Engineering a nanobody against a FaeA-like protein from Serratia

The surface that this nanobody covers on its target, a FaeA-like protein from Serratia, consists mainly of the face of a helix near the N terminus and a loop leading into the C-terminal tail. All structures and outcomes here are computed rather than measured, with each mutation assessed by scoring the interface of a predicted complex.

Target sequence: MKYKKHNAAFDKVMTALQVLSRVDCCPPDTLPPRDKWPKTRDIADYCDTNIYVSRYYLMKLVKKKKAHVSSVPDQKSLRWCIATPTRGGDISQ

Starting nanobody: QLQLVESGGGLVQAGGSMRLSCAASRNISDYLLGWHRQAPGKQRELVAKIYETTTIYADSVKGRFTISRDNTKNTVYLQMNSLKVEDTAVYYCAALEIKNFIEYWGQGTQVTVSS

The predicted pose of the binder on its target:
Amino acid sequence: MKYKKHNAAFDKVMTALQVLSRVDCCPPDTLPPRDKWPKTRDIADYCDTNIYVSRYYLMKLVKKKKAHVSSVPDQKSLRWCIATPTRGGDISQ
Amino acid sequence: QLQLVESGGGLVQAGGSMRLSCAASRNISDYLLGWHRQAPGKQRELVAKIYETTTIYADSVKGRFTISRDNTKNTVYLQMNSLKVEDTAVYYCAALEIKNFIEYWGQGTQVTVSS
Repeated sequence: MKYKKHNAAFDKVMTALQVLSRVDCCPPDTLPPRDKWPKTRDIADYCDTNIYVSRYYLMKLVKKKKAHVSSVPDQKSLRWCIATPTRGGDISQ
Repeated sequence: QLQLVESGGGLVQAGGSMRLSCAASRNISDYLLGWHRQAPGKQRELVAKIYETTTIYADSVKGRFTISRDNTKNTVYLQMNSLKVEDTAVYYCAALEIKNFIEYWGQGTQVTVSS
């Protein structure tokens, strides 16, 4: 069995983002206000890991279109929000 | 494809208790599981989520509701105590497949709390 340390961290980051994002508590086709999006530090603290590991996996999620990132001038950290998941039963991938 | 079937809803008096169950059609160990509710005329809201040993609750239900899971039975539960009229809603079981980012929902079960 291969050691999968980074895969476990990726799964933890995925879970943390889902837990901390409240997108499915909003009206359809809306996102929470940007100031309610978790910061990289919030994700890292939830995962008991550092901000560099968290940012790495958060950016992977953004590239896969599974998360959104906000960048605002004068912000010290990026903010993240989970994208809308694909509804089961309509999978074509 | 994951199927989720809720059971245990019904009518209960305020101050009472009720336990909801959600049976999954296959192993749920790799899913983020949750209960959501939607009252008439209101938006759907998170009630509770569970992944491994981590649980998160909405503030409105903290101390009254408990989410739990039994991976050997592919079942997630919501124990609801000290029920209030404002807990009246359709309760939905949801499962998010972390690897594929696919969300599955049950059809919901009605919970009605009478004064």

Residues are numbered sequentially along each chain, without an antibody numbering scheme. At the start, the binder's first two complementarity-determining loops, CDR1 and CDR2, meet target Thr15, Gln18, Val19 and Tyr46. The third, CDR3, reaches from target Met14 to the loop around target Thr86. Each trial mutates the current lead, which is initially the starting nanobody.

Trial 1. Leucine 96, a CDR3 residue resting against target Gln18 and Pro85, is mutated to glutamate. The variant ranks far worse than the current lead, and no reliable binding pose emerges. In this arrangement, the mutation probably trades a useful nonpolar contact for a charge with no partner.

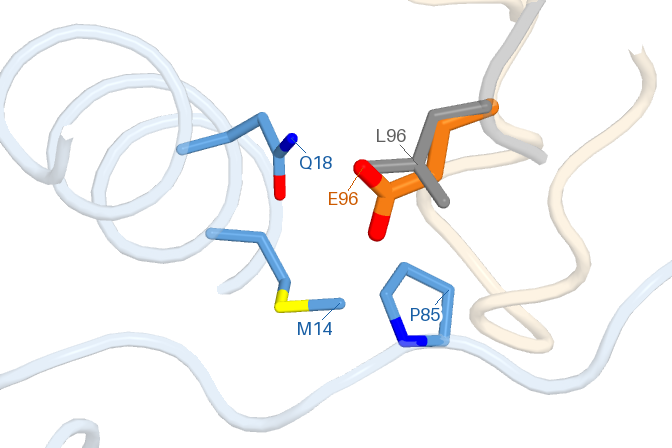
Leucine 96 to glutamate, overlaid on the earlier pose, with the old side chain in gray, the new one in orange and target Met14, Gln18 and Pro85 in blue. Throughout, dashed lines are the polar contacts of just the one model drawn; the text goes by what most predictions agree on, which may be fewer bonds.

Trial 2. The mutations are lysine 49 to valine, tyrosine 51 to asparagine, isoleucine 56 to asparagine and isoleucine 98 to threonine. Lys49 hydrogen-bonds to the backbone of target Gln18, while the others touch target Thr15, Val19 and Met14, respectively. The set is predicted to weaken binding greatly. Its placement is uncertain, plausibly because so much of the contact along the helix is removed at once.

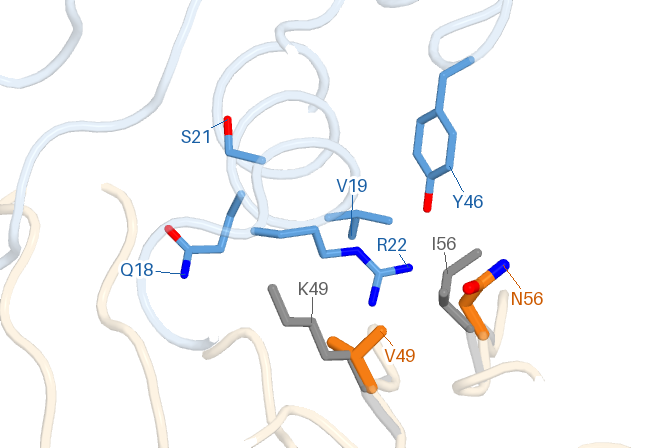
Isoleucine 56 to asparagine and lysine 49 to valine, overlaid near target Gln18, Val19 and Arg22.

Trial 3. This trial changes lysine 49 to leucine, threonine 54 to serine, isoleucine 56 to methionine and asparagine 100 to glutamate. The original residues meet target Gln18, Tyr46, Val19 and Lys66, in that order. By the score, the variant is far inferior, and it has no dependable pose. Leucine cannot supply lysine's side-chain hydrogen bond, although any of the mutations could contribute.

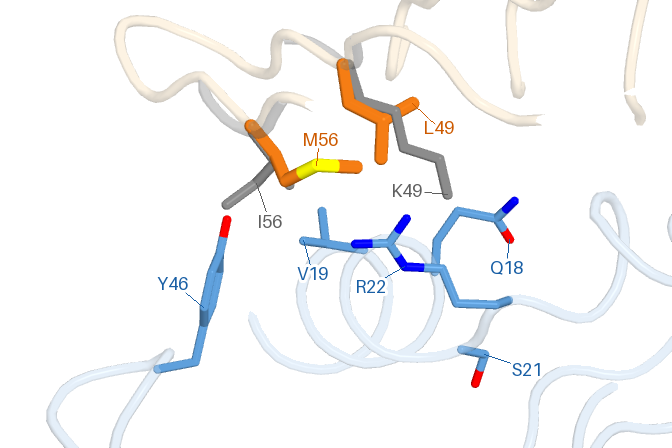
Lysine 49 to leucine and isoleucine 56 to methionine, overlaid near target Gln18, Val19 and Tyr46.

Trial 4. Phenylalanine 101 is mutated to proline. It lies among target Met14, Lys66 and Ile82 through Pro85, and shares a backbone hydrogen bond with target Thr86. The mutation is predicted to be severely damaging, leaving the complex unresolved. Proline lacks both the aromatic ring and a backbone amide hydrogen, so packing and backbone pairing may suffer together.

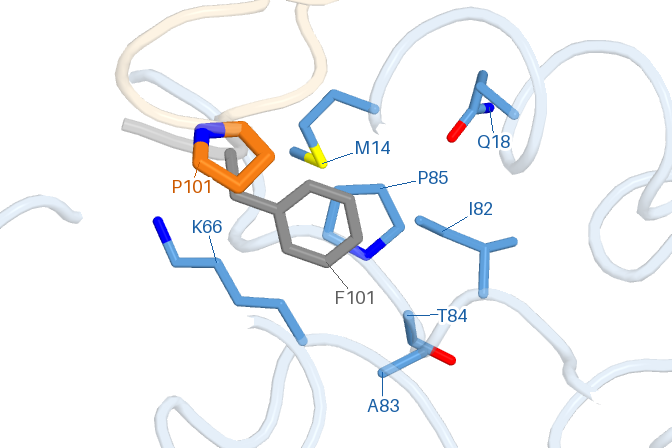
Phenylalanine 101 to proline, overlaid among target Met14, Lys66, Ile82 and Pro85.

Trial 5. Tyrosine 51 to aspartate is combined with isoleucine 98 to methionine, glutamate 103 to leucine and tyrosine 104 to aspartate. The first two positions touch target Thr15 and Met14, and the last two follow the target loop from Pro85 to Gly88. The combination is expected to hurt considerably. No trustworthy contacts can be read, but replacing two aromatic rings with short acids may sacrifice packing.

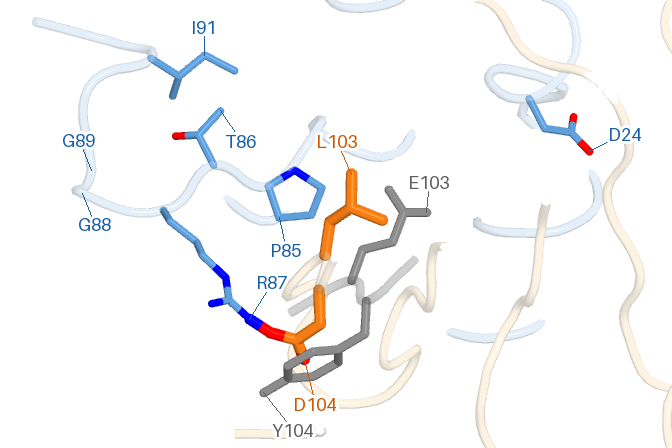
Glutamate 103 to leucine and tyrosine 104 to aspartate, with target Pro85 through Gly89.

Trial 6. The mutations are threonine 54 to leucine, isoleucine 98 to tyrosine and glutamate 103 to serine. These positions contact target Tyr46, Met14 and Pro85, respectively, and Glu103 also pairs with the backbone of target Thr86 and Gly88. The design ranks much worse and cannot be placed with confidence. Crowding by the two larger side chains is one possible cause.

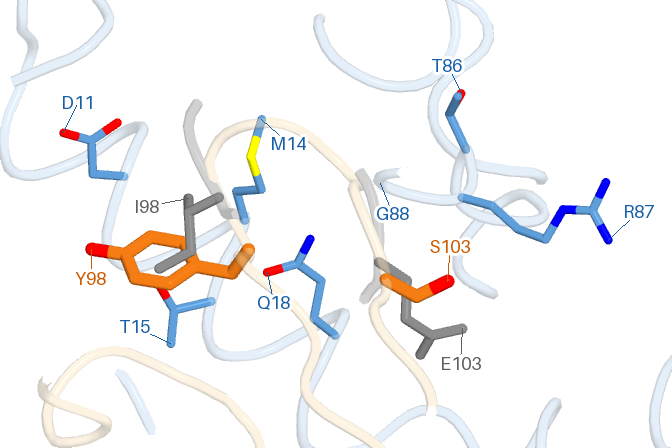
Glutamate 103 to serine and isoleucine 98 to tyrosine, with target Met14, Thr86 and Gly88.

Trial 7. This variant changes leucine 32 to valine, tyrosine 51 to valine, isoleucine 56 to methionine and isoleucine 102 to phenylalanine. The first three cover target Gln18, Thr15 and Val19, while Ile102 touches target Thr86 and Ile91. The result is inferior by the score, with an uncertain pose. The smaller valines may fall short of the helix, though their effect is not isolated.

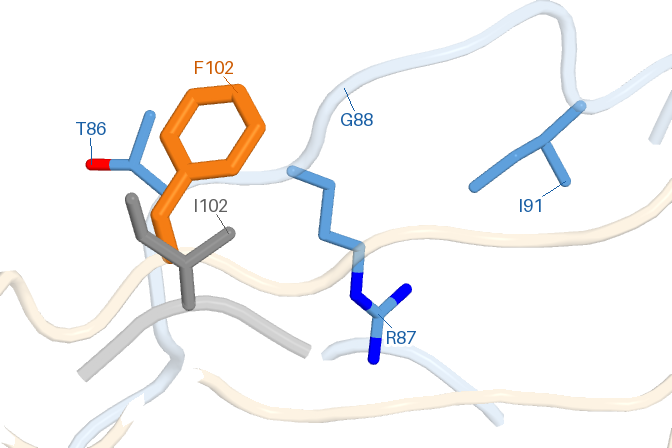
Isoleucine 102 to phenylalanine, with target Thr86, Arg87, Gly88 and Ile91.

Trial 8. Tyrosine 51 to tryptophan accompanies the mutation of isoleucine 98, phenylalanine 101 and isoleucine 102 to valine. Tyr51 touches target Thr15, and the CDR3 residues span target Met14 and the C-terminal loop. Binding is predicted to weaken sharply, and no convincing complex forms. Loss of the Phe101 ring is a reasonable suspect, consistent with trial 4.

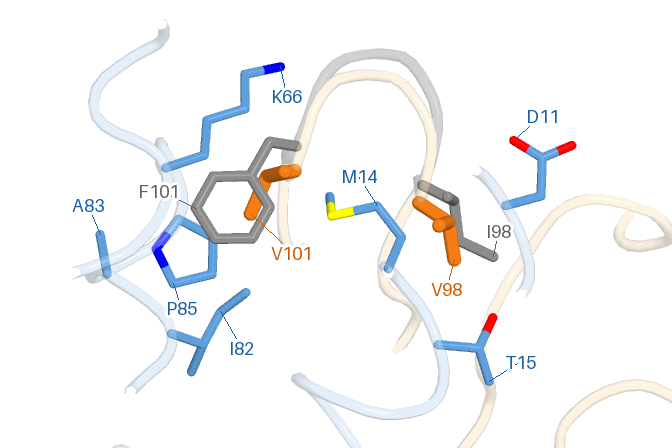
Phenylalanine 101 to valine and isoleucine 98 to valine, overlaid near target Met14, Ile82 and Pro85.

Trial 9. The changes are isoleucine 56 to glutamate, isoleucine 98 to tryptophan and isoleucine 102 to phenylalanine. Ile56 lies against target Val19, Ile98 against target Met14, and Ile102 against target Thr86 and Ile91. This set ranks far worse. Without a reliable pose, the possible costs of a charge beside valine and of bulkier CDR3 residues cannot be separated.

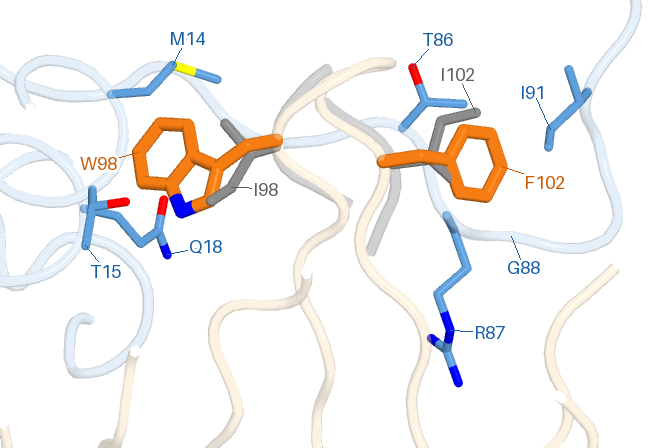
Isoleucine 98 to tryptophan and isoleucine 102 to phenylalanine, overlaid near target Met14, Thr86 and Ile91.

Trial 10. Isoleucine 56, the CDR2 residue against target Val19, is mutated to tyrosine. The mutation is predicted to be tolerated, ranking about level with the current lead, and is not kept. Tyr56 retains the contact and also reaches target Tyr46. The site apparently has room for a ring, but the added contact brings no clear advantage.

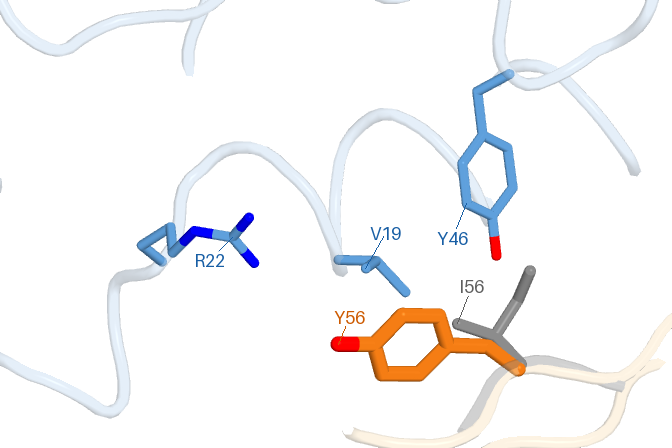
Isoleucine 56 to tyrosine, with the old binder overlaid on the new pose near target Val19, Arg22 and Tyr46.

Trial 11. Within CDR3, the mutations are lysine 99 to leucine, isoleucine 102 to leucine and glutamate 103 to arginine. The Lys99 backbone bonds to target Lys66, Ile102 touches target Thr86 and Ile91, and Glu103 runs along target Pro85, Thr86 and Gly88. Together they are predicted to strengthen binding, and the variant becomes the current lead. The pose shifts: Leu99 settles against target Tyr3, Asp11 and Met14, Leu102 touches target Ile91, and Arg103 forms a salt bridge with target Asp90 while pairing with the backbone of target Ile91. Binder Leu46 and Leu4 gain backbone hydrogen bonds with target Asp24 and Gln93, whereas binder Leu96 loses its packing on target Gln18 and Pro85. New nonpolar contact and charge pairing probably both contribute.

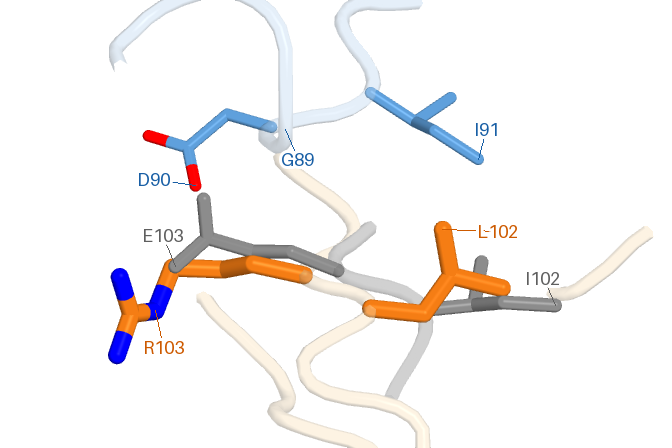
Glutamate 103 to arginine and isoleucine 102 to leucine, with the old binder overlaid on the new pose near target Gly89, Asp90 and Ile91.

Trial 12. This trial changes tyrosine 31 to leucine, leucine 96 to glutamate, isoleucine 98 to proline and asparagine 100 to glutamate. Tyr31 has no consistent partner, Leu96 only grazes target Gln18, Ile98 meets target Thr15 and Gln18, and Asn100 touches target Tyr3. The variant is superior by the score, and all four mutations enter the current lead. Glu96 and Glu100 form salt bridges with target Arg87 and Lys5, respectively, while Pro98 skims the helix and Leu31 remains unengaged. The mutation that ranks so poorly in trial 1 is thus accommodated, perhaps because the shifted pose leaves little leucine packing to lose and offers a positive partner.

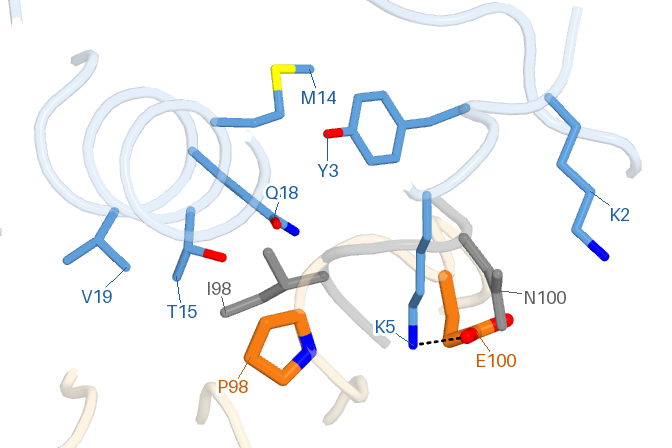
Isoleucine 98 to proline and asparagine 100 to glutamate, with target Tyr3, Lys5, Thr15 and Gln18.

Trial 13. Arginine 103 is mutated back to glutamate. In the current lead, it pairs with the backbone of target Ile91 and sits near the similarly charged target Arg87. The reversal is predicted to be highly damaging, and the pose becomes unreliable. Although glutamate might seem a better neighbor for that arginine, repulsion from target Asp24 and Asp90 may matter more in this arrangement.

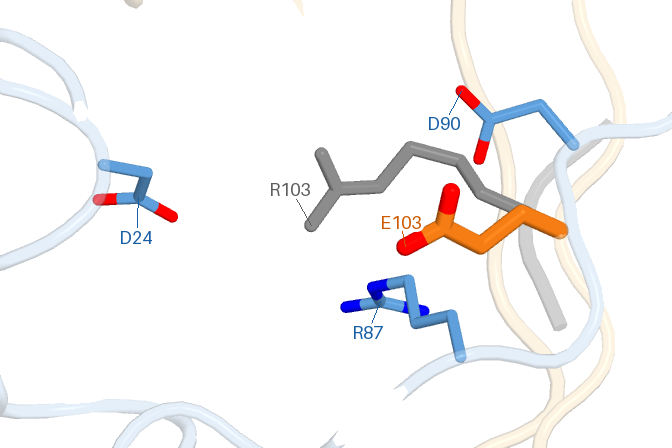
Arginine 103 to glutamate, overlaid near target Asp24, Arg87 and Asp90.

Trial 14. The mutations are proline 98 to histidine, leucine 102 to phenylalanine and arginine 103 to leucine. Pro98 brushes target Thr15 and Gln18, Leu102 touches target Gly89 and Ile91, and Arg103 bonds to the backbone of target Ile91. The variant ranks far worse. His98 gains a hydrogen bond to target Thr15, Phe102 meets target Gly88, and Leu103 lies against target Arg87. However, the backbone bonds to target Asp24, Ile91 and Gln93 disappear, as does a salt bridge from binder Asp59 to target Arg22. These wider losses probably outweigh the local gains.

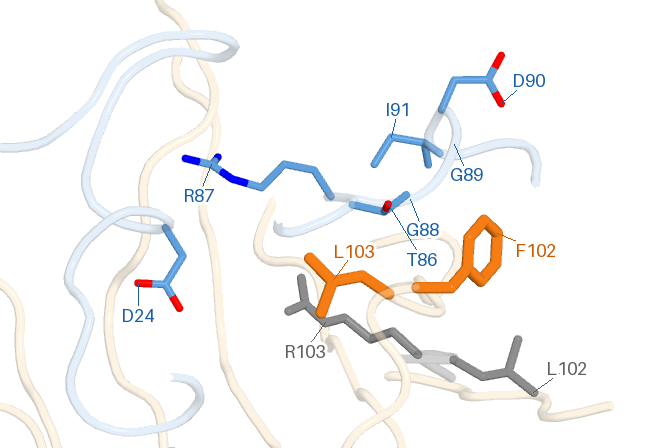
Arginine 103 to leucine and leucine 102 to phenylalanine, with target Asp24, Arg87, Gly88 and Ile91.

Trial 15. Lysine 49 to aspartate is combined with tyrosine 57 to phenylalanine and tyrosine 104 to tryptophan. Lys49 now bonds to the backbone of target Gln18, Val19 and Ser21 and forms a salt bridge with target Asp24. Tyr57 makes a backbone bond with target Arg22, and Tyr104 touches target Ile91. The set is expected to hurt badly and yields no credible pose. A likely reason is that aspartate places negative charge among oxygens that suit lysine's ammonium group.

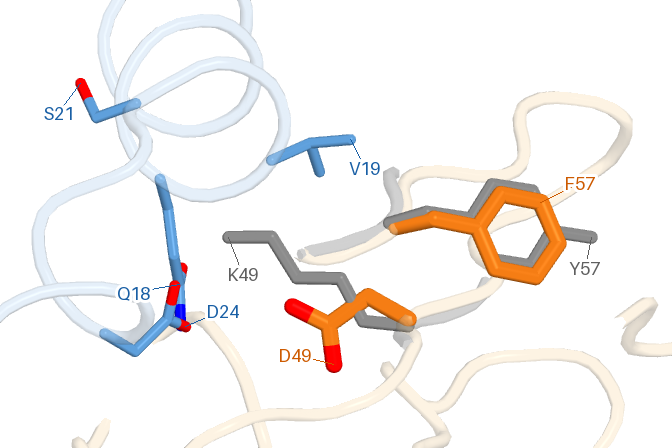
Lysine 49 to aspartate and tyrosine 57 to phenylalanine, overlaid near target Gln18, Val19, Ser21 and Asp24.

Trial 16. This variant changes tyrosine 51 to leucine, leucine 99 to tyrosine, phenylalanine 101 to asparagine and arginine 103 to aspartate. Tyr51 covers target Thr15 and Val19, Leu99 and Phe101 share target Tyr3 and Met14, and Arg103 pairs with target Ile91. By the score it is far inferior, and its contacts cannot be assigned. It may both disrupt the nonpolar cluster and repeat the charge mismatch suggested by trial 13.

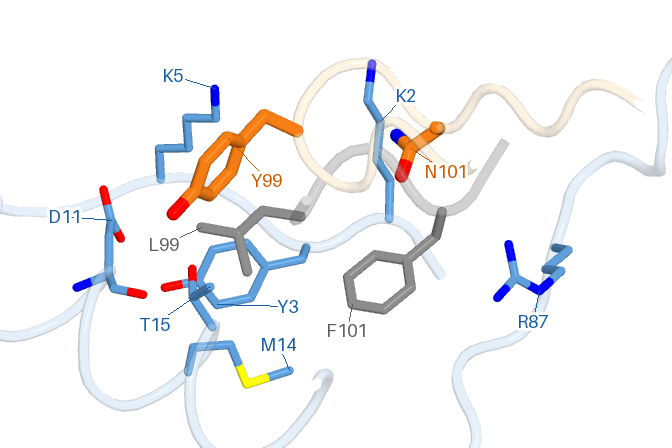
Leucine 99 to tyrosine and phenylalanine 101 to asparagine, overlaid near target Tyr3, Asp11 and Met14.

Trial 17. Threonine 55, a CDR2 residue without a persistent target contact, is mutated to isoleucine. The ranking is essentially unchanged, so the current lead stands. Ile55 also finds no partner, which probably explains the neutral result. Elsewhere, binder Asp59 loses its salt bridge to target Arg22, and binder Arg103 no longer has its charge close to target Arg87.

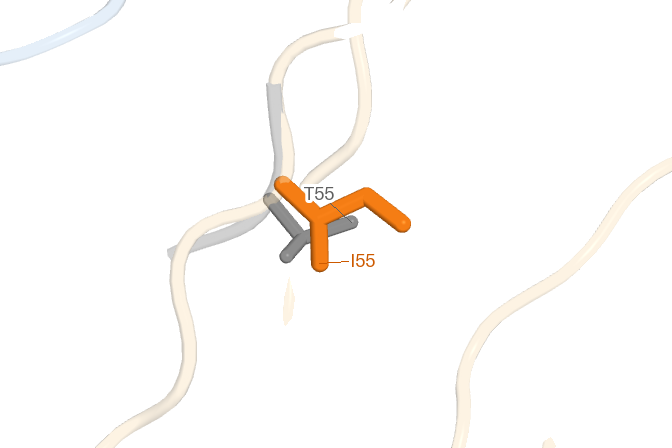
Threonine 55 to isoleucine, with no target residue close enough to be drawn.

Trial 18. The mutations are leucine 32 to arginine, lysine 49 to tyrosine and glutamate 96 to tyrosine. Leu32 rests on target Gln18, Lys49 engages the nearby target backbone and Asp24, and Glu96 pairs with target Arg87. They are predicted to weaken binding greatly, with no well-defined complex. Bulky replacements may crowd the helix while removing both salt bridges.

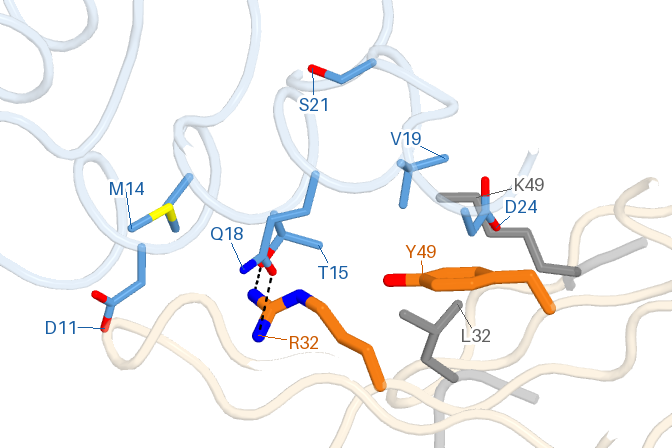
Lysine 49 to tyrosine and leucine 32 to arginine, with target Gln18, Val19, Ser21 and Asp24.

Trial 19. Glutamate 97, a CDR3 residue with no stable target contact, is mutated to tryptophan. The mutation is predicted to be advantageous and joins the current lead. Trp97 itself only grazes target Gln18, but binder Leu32, His36 and Phe101 gain contacts with target Val19, Asp24 and Thr84, respectively. Binder Leu4 loses its bond to target Gln93, Lys49 its salt bridge, and Phe101 its contact with target Pro85. These exchanges do not clearly explain the gain, which may arise indirectly through the shape of CDR3.

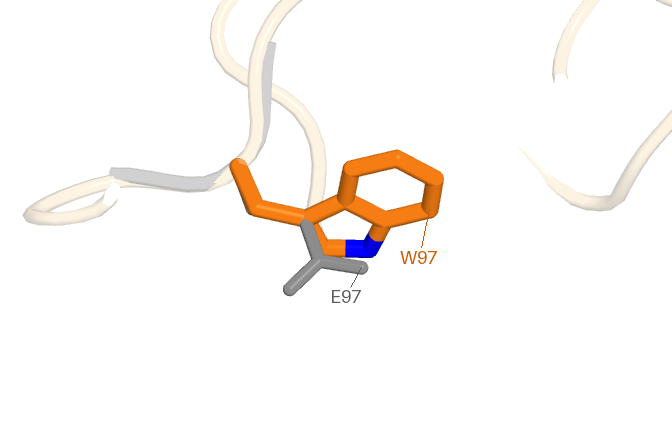
Glutamate 97 to tryptophan, with no target residue near enough to be shown.

The best design is that of trial 19, which also carries the mutations of trials 11 and 12. It ranks far better than the starting nanobody, and its interface is predicted with confidence.

Final nanobody: QLQLVESGGGLVQAGGSMRLSCAASRNISDLLLGWHRQAPGKQRELVAKIYETTTIYADSVKGRFTISRDNTKNTVYLQMNSLKVEDTAVYYCAAEWPLEFLRYWGQGTQVTVSS

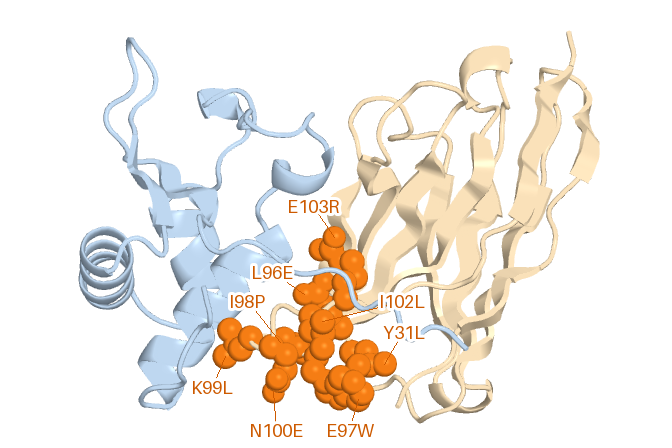
The whole final complex, with the target in pale blue, the binder in pale orange and the side chains that differ from the start as orange spheres.

For this target, the predictions favor a CDR3 with leucine at 99 and phenylalanine at 101, forming a nonpolar cluster over target Tyr3 and Met14 that extends to target Ile82. They also favor arginine at 103, which in the final model forms a salt bridge with target Asp24. Binder positions 101 and 103 pair with the backbone of target Arg87, and binder Leu102 lies against the same residue. Partners in this target loop vary between models, so the exact pairings deserve caution. Tryptophan at 97 is favored despite little direct contact, whereas Leu31, Pro98 and Glu100 are supported only as part of a group.

Along the target helix, the favored binder keeps lysine at 49 to donate hydrogen bonds to the backbone, with Leu32, Tyr51 and Thr54 packing around target Val19. Position 56 accepts isoleucine or, in the starting pose, tyrosine. The framework extends the interface, with Leu46 against target Asp24 and Cys25, and Asp59 paired with target Arg22 and Lys36.

The predictions argue most directly against proline at 101 and, once the pose has shifted, an acid at 103. Every variant that replaces Lys49, Tyr51 or Phe101 ranks worse, although nearly all carry other mutations too. Charge without a partner also appears worth avoiding: glutamate at 96 is predicted to be damaging in the starting design, yet is accommodated where it can reach target Arg87 or, in the final model, hydrogen-bond to target Gln18.